# Fitting a nanobody to a bacterial WYL domain

An aspartate sits on a short helical turn of our target, a bacterial WYL domain-containing protein, with a serine and a tyrosine from the nanobody resting against it. Nearby strands offer a mix of hydrophobic side chains, charges and backbone groups.

The target sequence: MLELIIDAINKRKEIIFTYSGLNRTAQPAAVGVSTAGNIVLRCFQTKGAHVTAGHEWDLCRVDQISNLSITENVFDDDPPNYRKGDRGMQKIFAEL

The starting nanobody: QVQLVESGGGLVQPGGSLRLSCAASGFTFSEHSMYWVRQPPGKGLEWVSGILYDGSFQIYADSVEGRFTIIRDNDKKMVYLQMTSLKTEDTAVYYCAKGGGSDGDGPLDYEGQGTQVTVSS

Here is the predicted structure of the unmutated complex.
């Protein structure tokens, strides 16, 4: 799974997955170790009734992600307000 | 209830080796990433290493990379930390931990008493 997430970040492809009982469609932006110490994915959600404007960013524990797949949807622009060097991560494995 | 029991600590000289063990129970071990953290004397907790739930990916703090190896055995519900080339800076109480009890990015669960590692000449 982690290798698929890293590949999706490097290729700028949208991913779909299940997290907290919800189906997610998101632009993966960074994967690493959070400041709390978990292996996490920072992603920008692009679809879903649960996604509200201004609250598209989510920080997901990789060990709680299921049913992950990489879509054919490539995103050329960085997600809104994305910055390299995610301040919520103490170590980054991959980023946009 | 989650139980994490650390063992294998001791006194070693600089350059020495130790292998720490952590026995886990009370949760579905194979569904959780596992971690080692340590508390040096008079300091706060430091993140040391992590291993993905299926063992396919290991990660290390910069200060230990190349010297420490994290290993898991999902059949035995064990996680290990193989330490080599130990330095006095590695002196700490070592705890194993799992990701928090909820789905969020919460504090690591380190419920054990830890195991003391002392590196001294």
């Amino acid at each position: 799974m982690l290798e698929l997430i890293i590949d999706a970040i490097n290729k700028r492809k949208e991913i779909i997955f299940t997290y907290s009982g919800l189906n997610r469609t998101a632009q993966p932006a960074a994967v690493g170790v959070s400041t709390a110490g978990n292996i996490v994915l920072r992603c920008f959600q692009t679809k879903g009734a649960h996604v509200t404007a201004g609250h598209e960013w989510d920080l997901c524990r990789v060990d709680q992600i299921s049913n992950l797949s990489i879509t054919e949807n490539v995103f050329d622009d960085d997600p809104p307000n994305y910055r390299k060097g995610d301040r919520g991560m103490q170590k980054i494995f991959a980023e946009l | 209830q989650v139980q994490l029991v650390e063992s294998g600590g001791g006194l070693v000289q600089p350059g020495g080796s130790l292998r720490l063990s952590c026995a886990a129970s009370g949760f579905t071990f194979s569904e959780h990433s596992m971690y080692w953290v340590r508390q040096p004397p008079g300091k706060g907790l430091e993140w040391v290493s992590g291993i993905l739930y299926d063992g396919s990916f290991q990660i290390y703090a910069d200060s230990v990379e190349g010297r420490f190896t994290i290993i898991r055995d999902n059949d035995k519900k064990m996680v290990y930390l193989q330490m080599t080339s130990l330095k006095t800076e590695d002196t700490a109480v070592y705890y194993c931990a799992k990701g928090g009890g909820s789905d969020g990015d919460g504090p690591l669960d380190y419920e054990g008493q830890g195991t003391q590692v002392t590196v001294s000449s």

All structures and binding effects here are computed by a prediction model, not measured in a lab. Each mutant is built on and compared with the reference, meaning the best design so far. Numbering runs sequentially along each chain rather than by an antibody scheme.

## The hydrophobic strands and the rim

Binder I59 lies against target K91 and F93. What does I59→V do?

Prediction: The substitution stabilizes the modelled complex and enters the reference. Valine keeps these partners and also packs against target V33, so the shorter side chain may let the surfaces settle together.

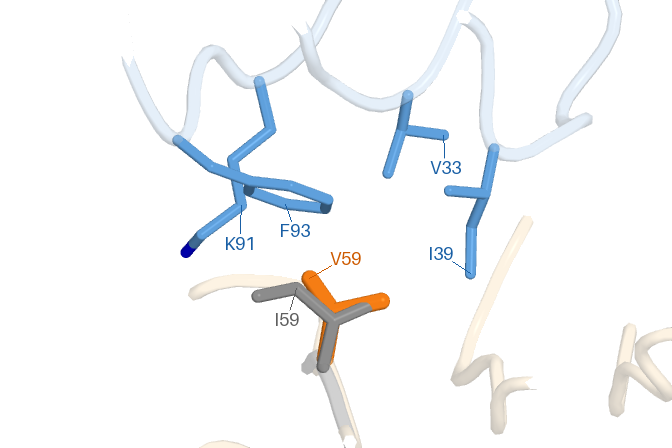
I59→V, with the old side chain in gray, the new one in orange, and target V33, I39, K91 and F93 in blue. The close-ups each come from a single predicted structure, whose polar contacts are dashed; a bond that most other predictions lack is treated as absent in the text.

Binder E31 grazes target D63 and Q64, while the backbone of binder G106 hydrogen-bonds to target N38. What about E31→K with G106→Q?

Prediction: The pair is expected to stabilize the complex, and both carry forward. Q106 keeps the backbone bond, K31 only brushes D63, and binder V59 gains packing on target I39. Replacing a negative charge near D63 could help, but neither substitution is tested alone.

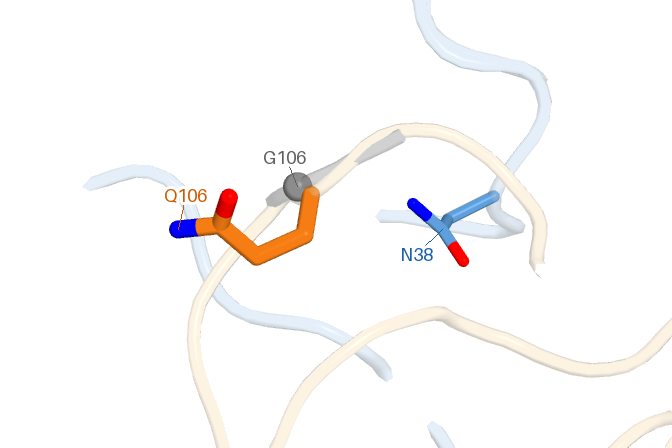
G106→Q beside target N38.

## The helical turn and its neighboring strands

Binder S33 rests on target D63 and hydrogen-bonds to it through its own backbone. How does S33→R fare?

Prediction: Arginine is predicted to destabilize the complex greatly, so serine stays. No reliable pose emerges. Despite the complementary charge, the long side chain probably lacks room.

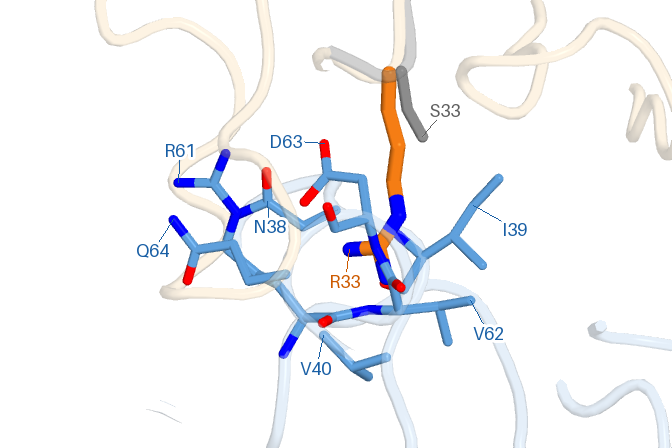
S33→R laid onto the reference pose, near target I39, R61, V62 and D63.

Binder Y35 packs against target N38 and I39 and hydrogen-bonds to the I39 backbone. The backbone of binder G104 bonds to target R61 and Q64. What follows from Y35→N plus G104→W?

Prediction: The computed complex is strongly destabilized, and neither is kept. The nanobody's placement becomes uncertain. Losing the ring, crowding the loop or both could be responsible.

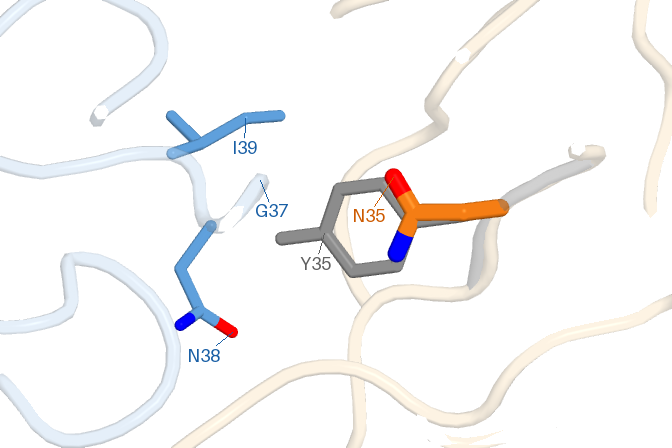
Y35→N laid onto the reference pose, beside target G37, N38 and I39.

Back at the binder serine that rests on target D63, what does S33→G do?

Prediction: Glycine sharply destabilizes the modelled complex and is dropped. It makes only glancing contact with D63, suggesting that serine's side chain supplies packing or steadies the backbone.

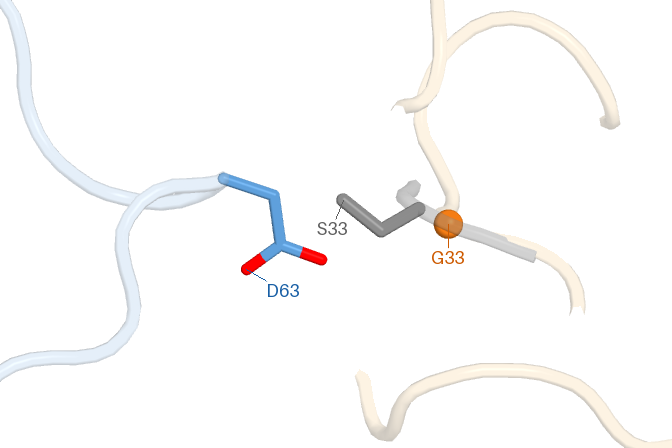
S33→G next to target D63.

Binder L108 sits against target G37, close to where binder Y35 meets target N38 and I39. What happens with Y35→F and L108→T together?

Prediction: A large destabilization is expected, and the reference stands. The model finds no dependable pose. Phenylalanine lacks the hydroxyl that bonds to I39, and threonine offers less hydrophobic surface than leucine, but their effects cannot be separated.

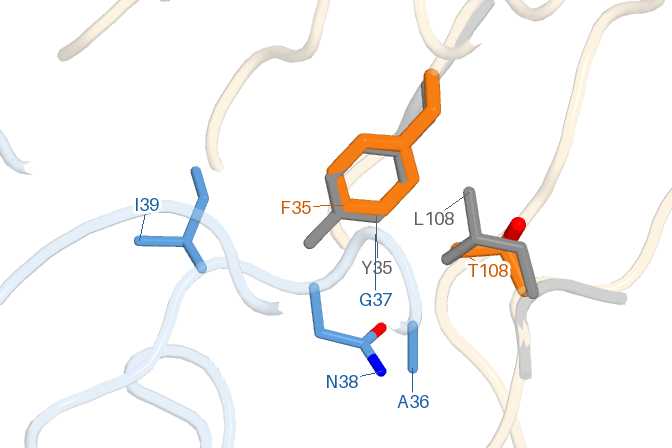
Y35→F and L108→T around target A36, G37, N38 and I39.

Binder L52 contacts target L2, I39 and V62, and binder F57 contacts target L2 and F93. How do L52→Q and F57→L perform?

Prediction: Together they are predicted to destabilize the complex severely and are left behind. With no trustworthy pose, we can only infer that this greasy patch disfavors a polar amide, the loss of an aromatic ring, or both.

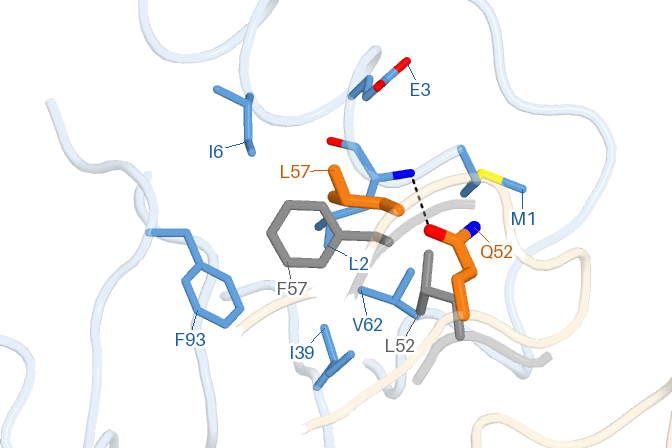
L52→Q and F57→L among target L2, I39, V62 and F93.

What does Y35→A do alone, replacing the binder ring that lies on target N38 and I39?

Prediction: It greatly destabilizes the computed complex, so tyrosine remains. Alanine finds no lasting contact, and binder W47 loses its hydrogen bond to the target G37 backbone. The tyrosine seems to support its neighbor's contact as well as its own.

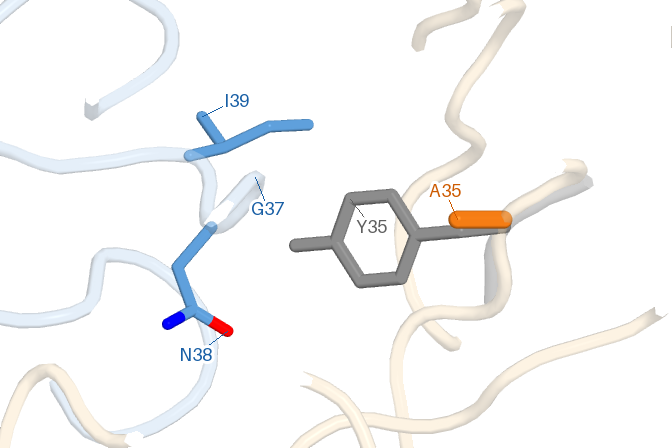
Y35→A facing target G37, N38 and I39.

And S33→N, where the binder serine packs and hydrogen-bonds against target D63?

Prediction: Asparagine is expected to destabilize the complex heavily and is not retained. It preserves the D63 interactions, though binder V59 slips off target I39. These contacts hardly explain so large an effect.

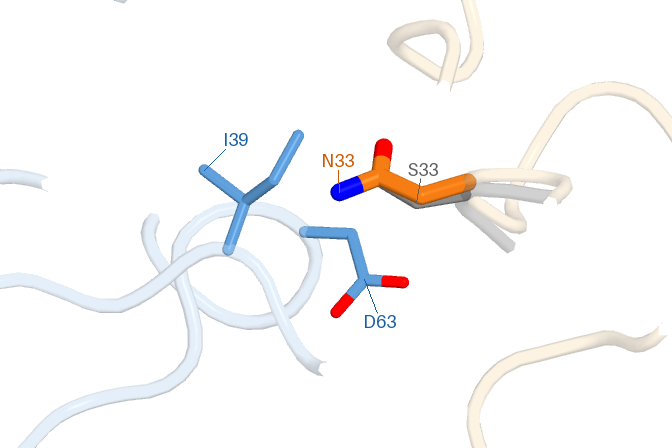
S33→N with target I39 and D63.

Binder D103 skims target S20 and Q64. What if D103→E accompanies Y35→A, which removes the ring from target N38 and I39?

Prediction: The modelled complex is far less stable, and the reference is unchanged. E103 hydrogen-bonds to S20, but A35 has no steady partner and binder W47 again loses its bond to target G37. The new bond apparently cannot make up for the tyrosine.

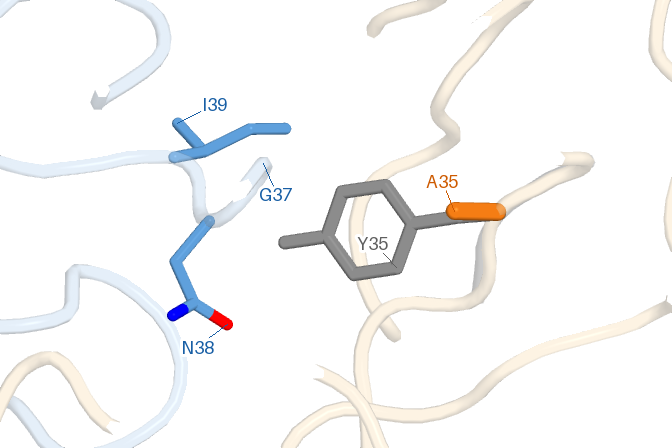
Y35→A in the double mutant, with target G37, N38 and I39.

The backbone of binder G100 bonds to target R61, near binder S33 on target D63. What comes of S33→H with G100→Q?

Prediction: Strong destabilization is computed, and both are discarded. No convincing pose forms. Histidine may fit poorly, like the other replacements for S33, though losing the flexible glycine could also matter.

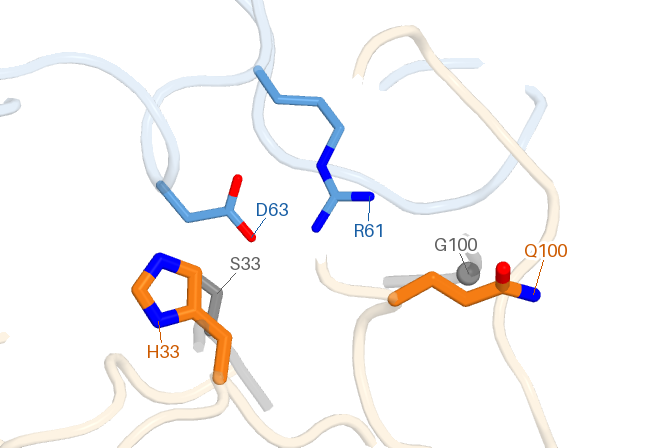
S33→H and G100→Q near target R61 and D63.

## Around target F93, and the binder's long loop

Binder V59 touches target V33, I39, K91 and F93, while binder G104 makes backbone bonds to target R61 and Q64. What do V59→L and G104→Q do?

Prediction: They destabilize the modelled complex and are not adopted. L59 keeps only I39 and F93, Q104 merely brushes R61, and binder F57 leaves F93. Leucine's shape may disturb the patch, or glutamine may reshape the loop.

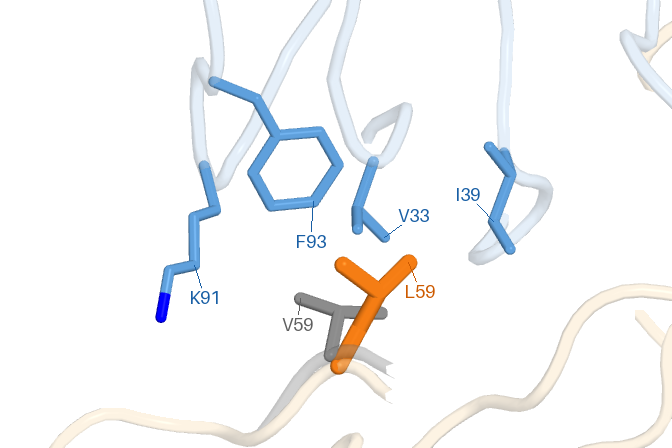
V59→L against target V33, I39, K91 and F93.

With binder F57 on target L2 and F93, and binder G104 bonded to target R61 and Q64, how about F57→W plus G104→D?

Prediction: This mutant is predicted to destabilize the complex, so the reference holds. W57 lies on target L2, E3 and I6 but gives up F93, and D104 retains only the R61 bond. Those losses may outweigh new contacts from binder D103 to target Y19 and S20.

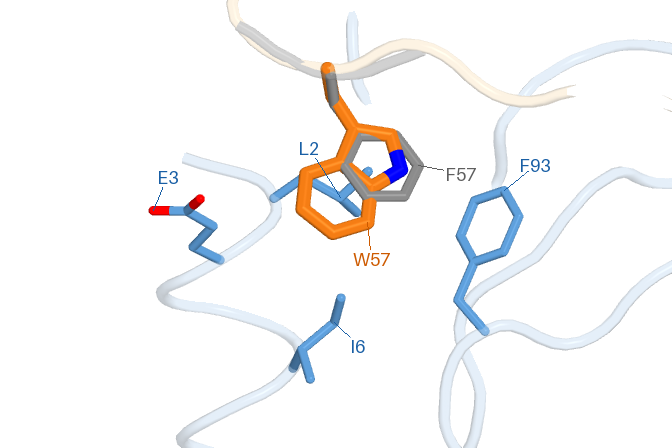
F57→W with target L2, E3, I6 and F93.

## The polar edge at target R61 and Y19

Binder H32 makes faint contact with target R61 and D63. What does H32→Q change?

Prediction: Glutamine is expected to stabilize the complex and joins the reference. It hydrogen-bonds to R61, plausibly because its flexible amide can reach the arginine. Binder S102 meanwhile loses a backbone bond to target Q64.

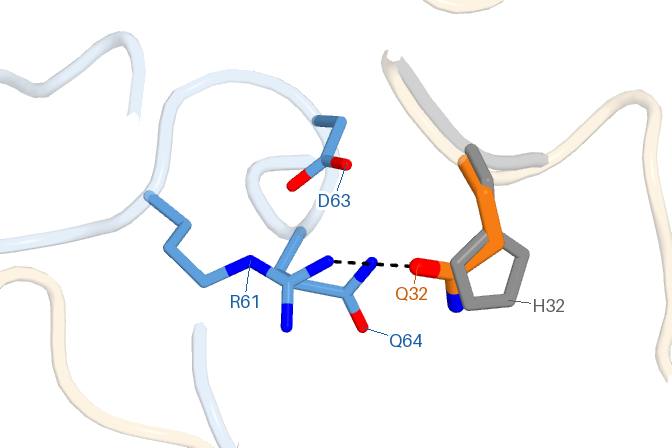
H32→Q beside target R61, D63 and Q64.

In this reference, binder D103 lies near the similarly charged target D58, and the backbone of binder Q106 bonds to target N38. What about D103→S with Q106→S?

Prediction: The computed complex is stabilized, and both substitutions are kept. S103 lightly touches target Y19, N38, L59 and R61, while S106 maintains the backbone bond. Relief of charge repulsion is a reasonable explanation, although either serine could contribute.

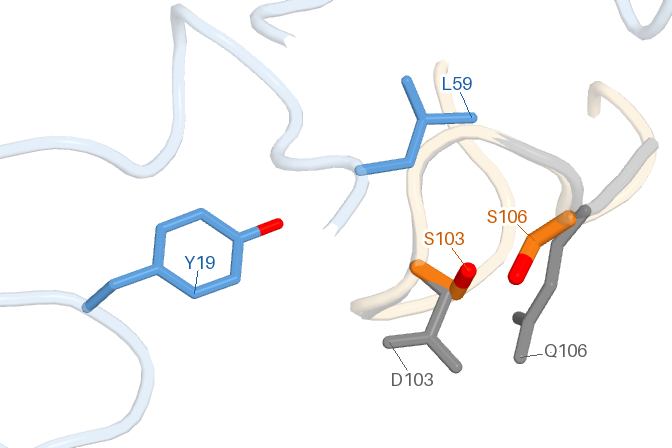
D103→S and Q106→S, with target Y19 and L59.

Binder S103 now grazes target Y19, N38, L59 and R61. How does S103→F fare?

Prediction: Phenylalanine destabilizes the modelled complex, so serine stays. F103 packs against target Y19, S20 and Q64 and makes a backbone bond to Y19. However, binder S102 loses its own bond to Y19, and binder G104 loses those to target S34 and N38. Accommodating the ring seems to cost the loop more than it gains.

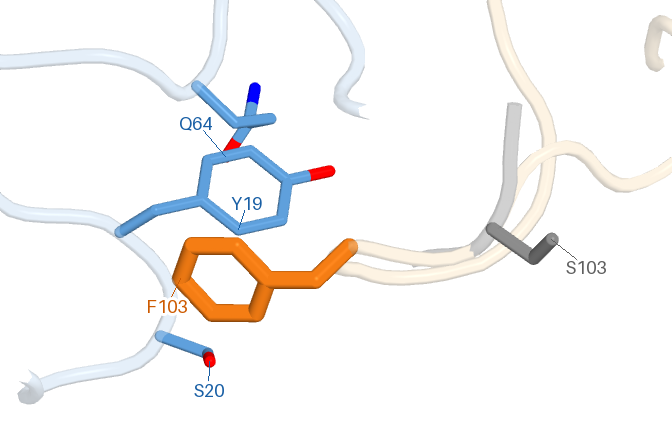
S103→F, with the reference binder laid onto the new pose, near target Y19, S20 and Q64.

## The whole interface

The best design carries E31→K, H32→Q, I59→V, D103→S and G106→S. It is predicted to form a far more stable complex than the start, with a confidently modelled interface.

Its sequence: QVQLVESGGGLVQPGGSLRLSCAASGFTFSKQSMYWVRQPPGKGLEWVSGILYDGSFQVYADSVEGRFTIIRDNDKKMVYLQMTSLKTEDTAVYYCAKGGGSSGDSPLDYEGQGTQVTVSS

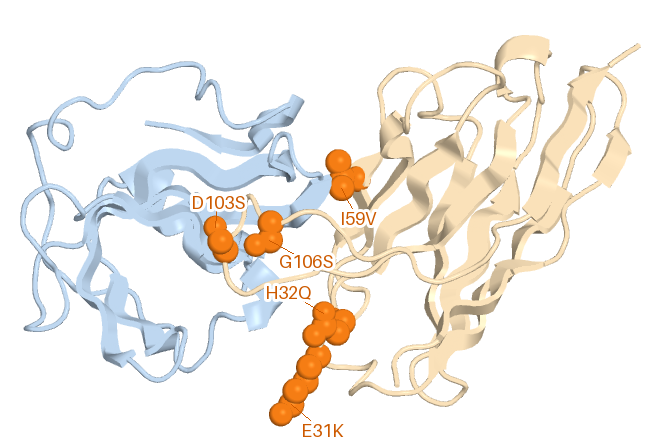
The final complex, with the target in pale blue, the binder in pale orange and side chains that differ from the start as orange spheres.

The predictions favor serine at binder position 33, against target D63, and tyrosine at 35, along target N38 and I39. Both smaller and larger replacements for that serine fare badly, as does every mutant lacking the tyrosine. Binder W47 on target G37 and binder D62, salt-bridged to target K91, also take part, though neither is varied.

Over the hydrophobic surface of target L2, V33, I39 and F93, the preferred binder has a compact valine at 59 and keeps L52 and F57, the latter two judged only through paired substitutions.

At the polar edge, the predictions favor glutamine at binder position 32 to hydrogen-bond with target R61, and a long loop rich in glycine and serine that binds through its backbone. Paired substitutions also suggest keeping G104 and avoiding acids at binder positions 31 and 103, near the target's aspartates. Bulk in that loop is best avoided where it displaces backbone hydrogen bonds, even if it adds packing.